A proline, set with a glutamine between two cysteines at the start of a helix, marks this site on a glutaredoxin from Candidatus Marinimicrobia. The partner is a helical minibinder of 83 residues.

Target sequence: MKEGLKREQNTKIDVKLFVTNLCPQCVIAIDRIDRIARNNKQIDVEIVNVSNGSAGAQQFEKLTDTPYFLIQEKYVVPGTSSENYILNALKTAGAIV

Starting binder: PSSGERRRRFLESFLRQLREMAVKNPEGFLEYIEFQRSFFERFFRKFGMERRFERALSRLEKSRSRKAAVDLFELIAEAFYRQ

Computed backbone of the complex, before any changes:
């Protein structure tokens, strides 16, 4: 019944990772998605920094919303997720067979 | 695009911003570290550096000095370059 999701292995899969300044968790998330993308050529990764680069003015509380992944402009996954959890989310979205 | 390139650019920007905070505002840097304490405790434990982290943090807590803040920043940078 998930035929559309299974047909996507020849199609680029859009993954956005939303990050902010002063975010150590974001460094880890980038490392994880980069590793996944190296092993799965169909994944297209874009890093979207929601901060304006003002390090001294960045609110600490803004860090609680980031990092997060947006897969295929639809599925949201916490950026602190394990590499296996991210892979499973990509498989569920029909991104990897 | 190069996956290593994205990580390097983000890491360098993160460390540059963090260093600027340590140098210009040691007390604000301490507040940031305390806010992120559970992350840094787990992070340093991964590399066997938790005692070095606790000692550097304690020195900063007691002195509130730029030197102590920069010392802790340098330890953080060392750990991230191991990642």
């Amino acid at each position: 019944m998930k035929e559309g999701l299974k047909r996507e292995q020849n199609t680029k899969i859009d993954v956005k990772l939303f990050v902010t300044n002063l975010c150590p968790q974001c460094v880890i998330a980038i490392d994880r998605i980069d590793r996944i993308a190296r092993n799965n050529k169909q994944i297209d990764v874009e890093i979207v920094n929601v901060s304006n680069g003002s390090a001294g003015a960045q609110q600490f509380e803004k860090l609680t919303d980031t990092p997060y992944f947006l897969i295929q402009e639809k599925y949201v996954v916490p950026g602190t997720s394990s590499e296996n959890y991210i892979l499973n989310a990509l498989k569920t979205a029909g991104a990897i067979v | 695009p190069s996956s290593g390139e994205r990580r390097r650019r983000f890491l360098e920007s993160f460390l540059r911003q963090l260093r600027e905070m340590a140098v210009k505002n040691p007390e604000g840097f301490l507040e940031y570290i305390e806010f992120q304490r559970s992350f840094f405790e787990r992070f340093f434990r991964k590399f066997g550096m938790e005692r070095r982290f606790e000692r550097a943090l304690s020195r900063l807590e007691k002195s509130r000095s730029r030197k102590a803040a920069v010392d802790l920043f340098e330890l953080i940078a060392e750990a991230f370059y191991r990642q």

Every structure here is computed, and every change in binding reflects a model's judgment of the interface, with nothing measured. Each variant is built on the working design, the best so far, and compared with it.

## Variant 1: F10Y and G28A

Problem: Binder Phe10, in helix 1, packs against target Val19, Cys26, Val27 and Ile30, while Gly28, in helix 2, grazes target Phe60. Do F10Y and G28A tend to improve or spoil binding?

Solution: They are predicted to improve it, and both enter the working design. Tyr10 keeps the packing and adds hydrogen bonds to the target backbone at Thr20 and Cys23. Ala28 makes no steady contact, and binder Gln17 loses its hydrogen bond to target Asn21. The hydroxyl could help, but so could alanine stiffening the helix.

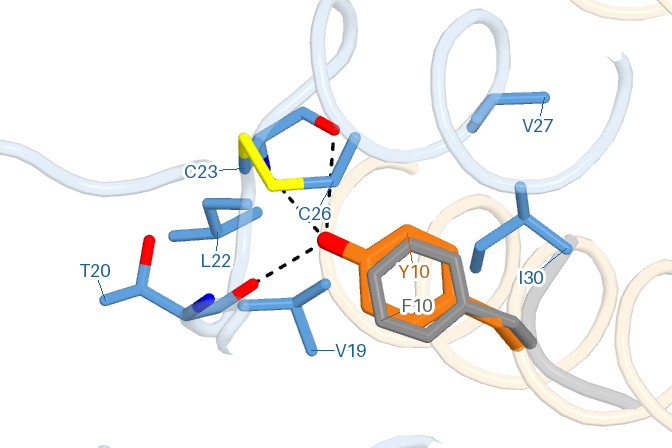
F10Y beside target Val19, Thr20, Cys23, Cys26, Val27 and Ile30, with the old side chain gray, the new orange and the target blue. In every panel, a dashed line is a polar contact in that particular model; only those that persist from model to model count as bonds in the text.

## Variant 2: Y32N

Problem: Binder Tyr32 packs on target Leu22 and hydrogen-bonds to its backbone. Is Y32N harmful or helpful to the complex?

Solution: Very harmful, the model predicts. Asn32 hardly reaches Leu22, and the hydrogen bond from binder Gln36 to target Gln25 also goes. Asparagine is probably too short to replace the ring.

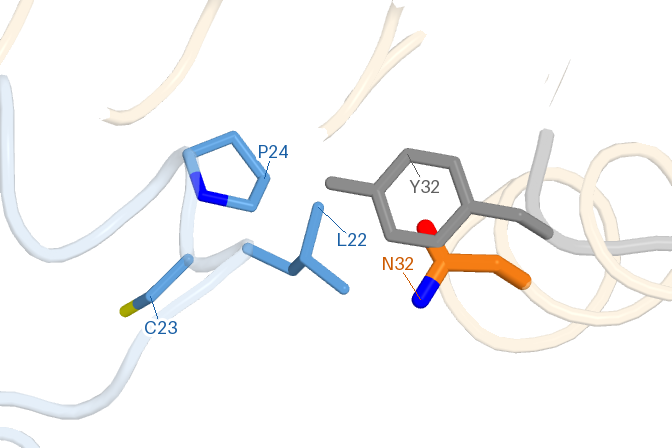
Y32N beside target Leu22, Cys23 and Pro24.

## Variant 3: R7M and Y10F

Problem: Binder Arg7 forms a salt bridge with target Asp31, and Tyr10 bonds to the target backbone. After R7M and Y10F, how well does this binder bind?

Solution: Probably about as well as before, by prediction, so neither is kept. Met7 packs on target Val27, Ile30 and Asp31, while Phe10 keeps the ring's packing without the hydrogen bonds. Either those polar contacts matter little, or methionine makes up for them.

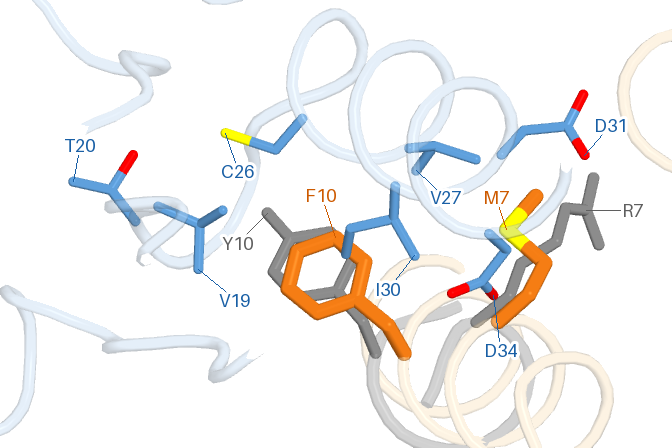
R7M and Y10F beside target Val19, Thr20, Cys26, Val27, Ile30 and Asp31.

## Variant 4: Y32H and F39G

Problem: Binder Tyr32 holds target Leu22, and Phe39, also in helix 2, covers target Pro24, Gln25 and Ile28. Do Y32H and F39G tend to improve or spoil binding?

Solution: They spoil predicted binding badly. His32 preserves tyrosine's contacts, but Gly39 only brushes the target. Binder Met21 leaves Leu22, Gln36 loses its hydrogen bond, and binder Arg42 comes near the like-charged target Arg32. The missing phenyl ring is the likelier cause, though the pair cannot settle that.

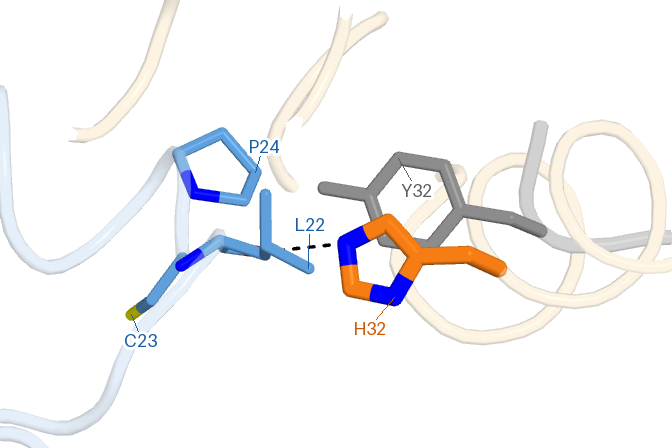
Y32H beside target Leu22, Cys23 and Pro24.

## Variant 5: S3D

Problem: Binder Ser3, near the start of helix 1, rests on target Asp34. Is S3D harmful or helpful?

Solution: Neither; it is computed to be roughly neutral, and Ser3 stays. Asp3 trades Asp34 for a salt bridge with target Arg38. Such a pairing may gain little when water competes for both charges.

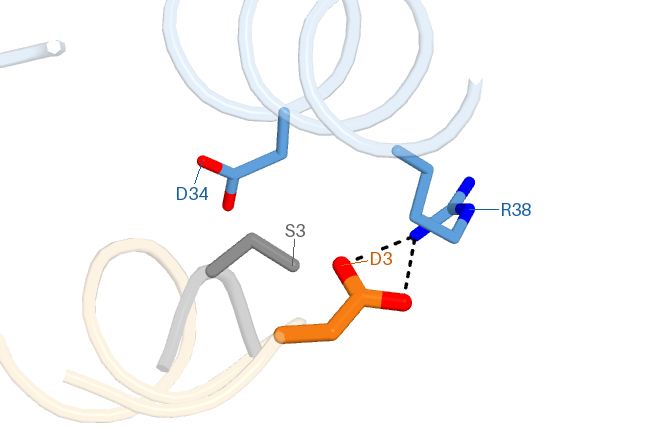
S3D beside target Asp34 and Arg38.

## Variant 6: F39L

Problem: Binder Phe39 spans target Pro24, Gln25 and Ile28. After F39L, how well does the binder bind?

Solution: Far less well, according to the prediction. Leu39 still meets Pro24 and Gln25 but misses Ile28, and binder Gln36 again loses its hydrogen bond. A nonpolar side chain alone seems insufficient without the ring's breadth.

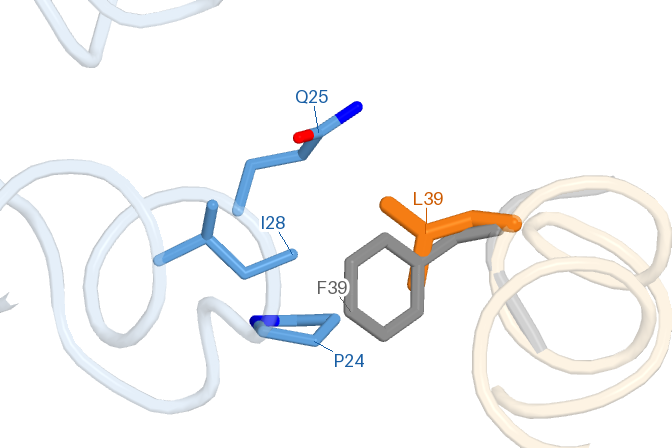
F39L beside target Pro24, Gln25 and Ile28.

## Variant 7: F14M and K24R

Problem: Binder Phe14 lies on target Leu22, Cys23 and Pro24, while Lys24 has no steady target contact. Do F14M and K24R tend to improve or spoil binding?

Solution: They seem to do neither in the model, and are set aside. Met14 covers the same residues plus target Val27, Arg24 makes no lasting contact, and binder Met21 leaves Leu22. A long, flexible, nonpolar chain can apparently stand in for this ring.

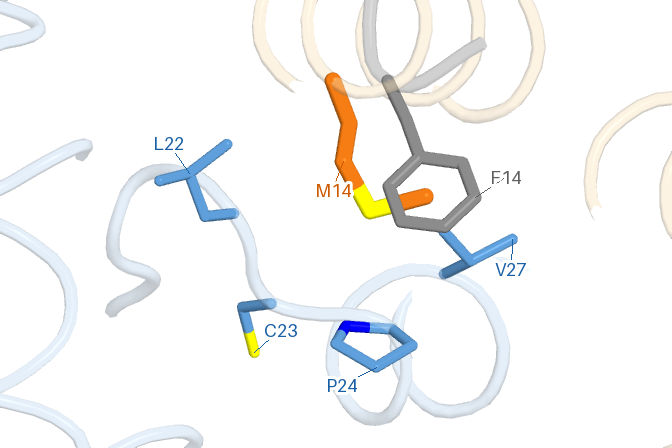
F14M beside target Leu22, Cys23, Pro24 and Val27.

## Variant 8: S3N and Q17I

Problem: Binder Ser3 touches target Asp34, and Gln17 packs on target Asn21 and Leu22. Are S3N and Q17I harmful or helpful?

Solution: Harmful, as modelled. Asn3 shifts to target Arg38, Ile17 keeps glutamine's partners, and binder Met21 loses Leu22. These contacts do not explain the decline or assign it to either substitution.

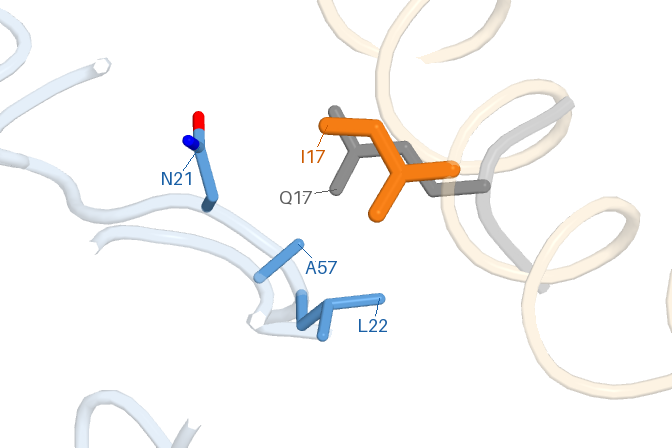
Q17I beside target Asn21, Leu22 and Ala57.

## Variant 9: F14V

Problem: Binder Phe14 sits against target Leu22, Cys23 and Pro24. After F14V, how well does the binder bind?

Solution: Its predicted binding is much weaker. Val14 skims Leu22 and Cys23 and loses Pro24. Since methionine is tolerated, reach probably matters more here than aromaticity.

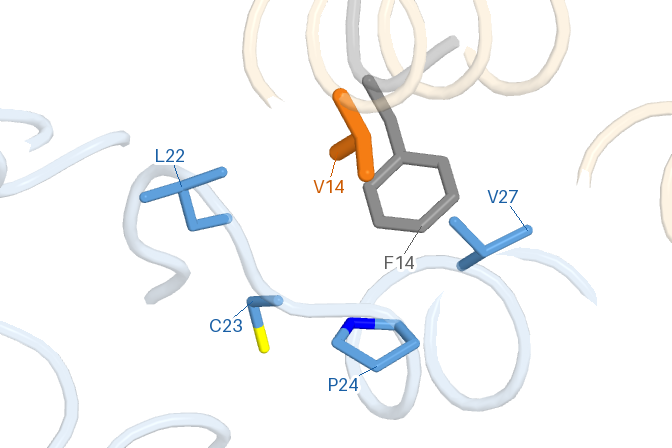
F14V beside target Leu22, Cys23, Pro24 and Val27.

## Variant 10: S3L

Problem: Binder Ser3 contacts only target Asp34. Does S3L tend to improve or spoil binding?

Solution: It improves predicted binding and joins the working design. Leu3 keeps Asp34 and reaches Val45 and Ile47 on a target strand. Binder Arg6 gives up packing on those two and its salt bridge to Asp34, bonding to the Val45 backbone instead. Leucine probably covers this nonpolar patch as the small polar residues cannot.

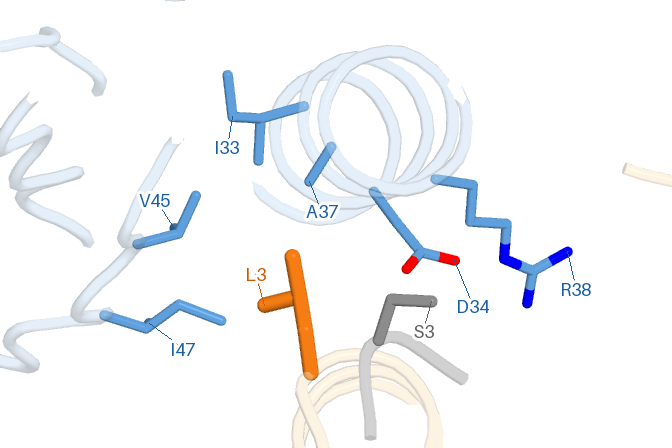
S3L beside target Asp34, Val45 and Ile47.

## Variant 11: L18D

Problem: Binder Leu18, in helix 1, only grazes target Leu22. Is L18D harmful or helpful?

Solution: The prediction is that it harms the complex. Asp18 also grazes Leu22. Binder Gln17 gains a hydrogen bond to the Leu22 backbone, but Tyr32 loses its own, and Gln36 loses its bond to target Gln25. A charge among nonpolar neighbours may unsettle the binder's helices.

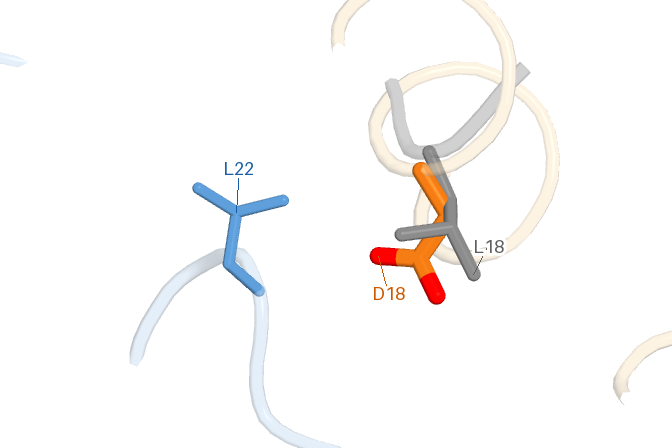
L18D beside target Leu22.

## Variant 12: M21V

Problem: Binder Met21 packs on target Leu22. After M21V, how well does the binder bind?

Solution: About as well as before, the model suggests, and Met21 stays. Val21 hardly touches Leu22, so this contact appears dispensable.

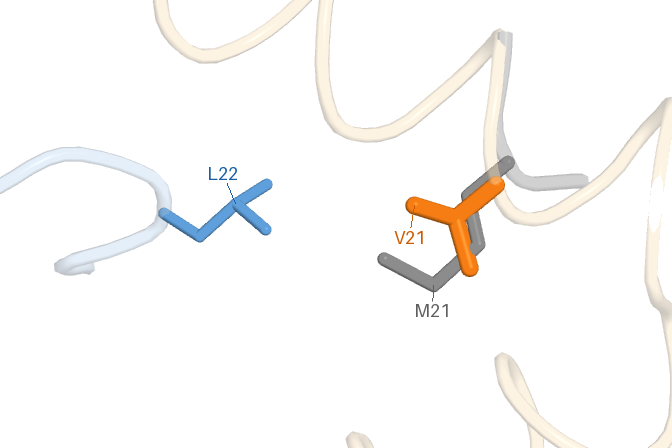
M21V beside target Leu22.

## Variant 13: R7A

Problem: Binder Arg7 now packs on target Ile30, Asp31 and Asp34, with a salt bridge to Asp31. Does R7A tend to improve or spoil binding?

Solution: Neither, by prediction, so Arg7 remains. Ala7 only brushes Ile30 and Asp31, while binder Leu3 picks up target Ile33. The salt bridge seems to contribute little.

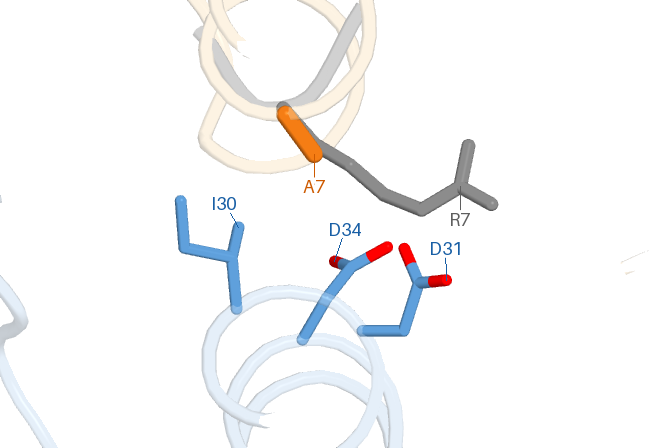
R7A beside target Ile30, Asp31 and Asp34.

## Variant 14: L11F and F39V

Problem: Binder Leu11 touches target Val27, and Phe39 covers target Pro24, Gln25 and Ile28. Are L11F and F39V harmful or helpful?

Solution: They are predicted to be very harmful. Phe11 adds target Ile30, but Val39 misses Ile28, and binder Gln36 loses its hydrogen bond. This resembles F39L, which points to position 39, although a cost from L11F cannot be excluded.

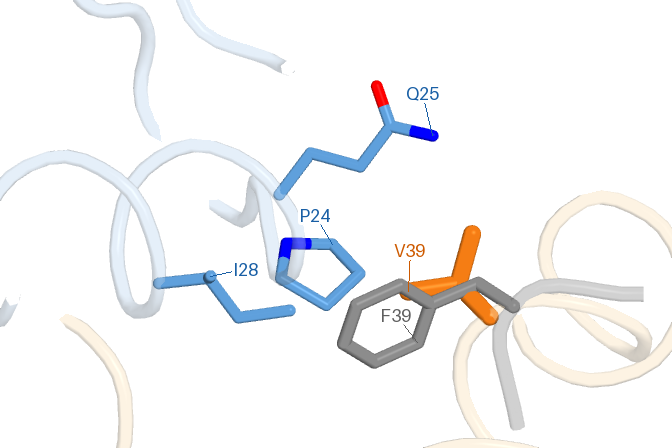
F39V beside target Pro24, Gln25 and Ile28.

## Variant 15: R7A and Q36H

Problem: Binder Arg7 pairs with target Asp31, while Gln36 packs on target Pro24 and hydrogen-bonds to Gln25. After R7A and Q36H, how well does the binder bind?

Solution: Expected binding is about the same, and neither is adopted. Ala7 makes only light contact, His36 keeps Pro24 without the hydrogen bond, and binder Gln83 loses its bond to Asp31. The loss of the Gln36 bond in earlier variants may therefore be more symptom than cause.

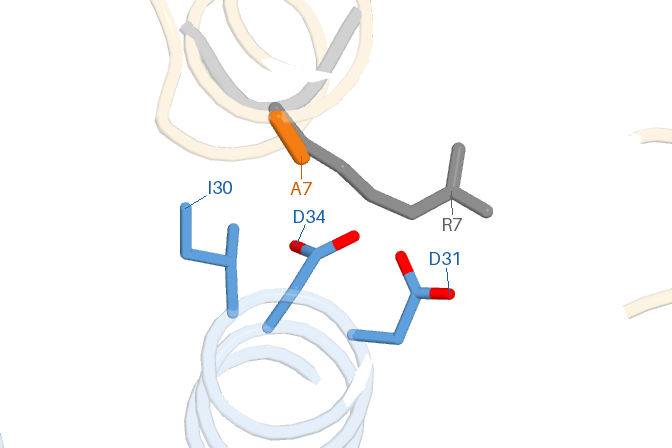
R7A beside target Ile30, Asp31 and Asp34.

## Variant 16: R7L

Problem: Binder Arg7 lies along target Ile30, Asp31 and Asp34. Does R7L tend to improve or spoil binding?

Solution: It seems to do neither in the prediction, and the working design stands. Leu7 packs on Ile30 and Asp31 without a salt bridge, and binder Leu3 gains target Ile33. Position 7 appears indifferent to both charge and size among the residues tried.

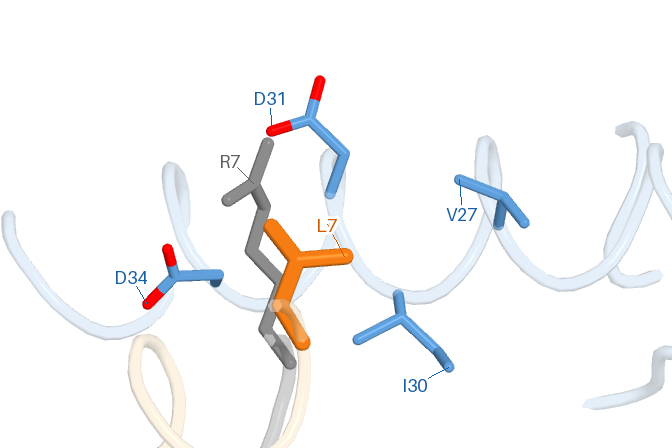
R7L beside target Ile30, Asp31 and Asp34.

## What the target wants

The best design is variant 10, carrying S3L, F10Y and G28A. Its predicted binding is far better than the starting binder's, and its modelled interface is confident.

Final binder: PSLGERRRRYLESFLRQLREMAVKNPEAFLEYIEFQRSFFERFFRKFGMERRFERALSRLEKSRSRKAAVDLFELIAEAFYRQ

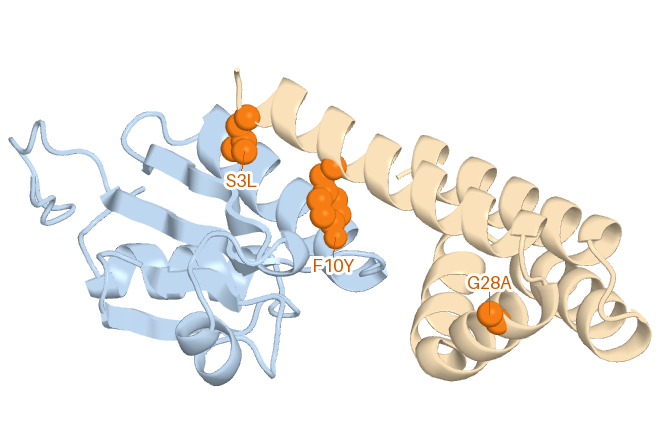
The final complex, with the target pale blue, the binder pale orange and the side chains that differ from the start as orange spheres.

The predictions favor large side chains around target Leu22, Pro24 and Ile28. Binder position 39 does best with phenylalanine, position 32 with a tyrosine that reaches the Leu22 backbone, and position 14 with a long nonpolar residue, phenylalanine or methionine. At position 3 they favor leucine against target Val45 and Ile47. An aromatic ring at position 10 sits against target Val19, Cys26, Val27 and Ile30 throughout, though the separate worth of its hydroxyl, like that of Ala28, remains unresolved.

Binder positions 7 and 21 tolerate change, position 36 accepts histidine, and the salt bridges tested make little predicted difference. What the predictions disfavor is shortening the side chain at 14, 32 or 39 until it loses its target partners, or putting aspartate at 18, where even a residue that scarcely meets the target may support those that do.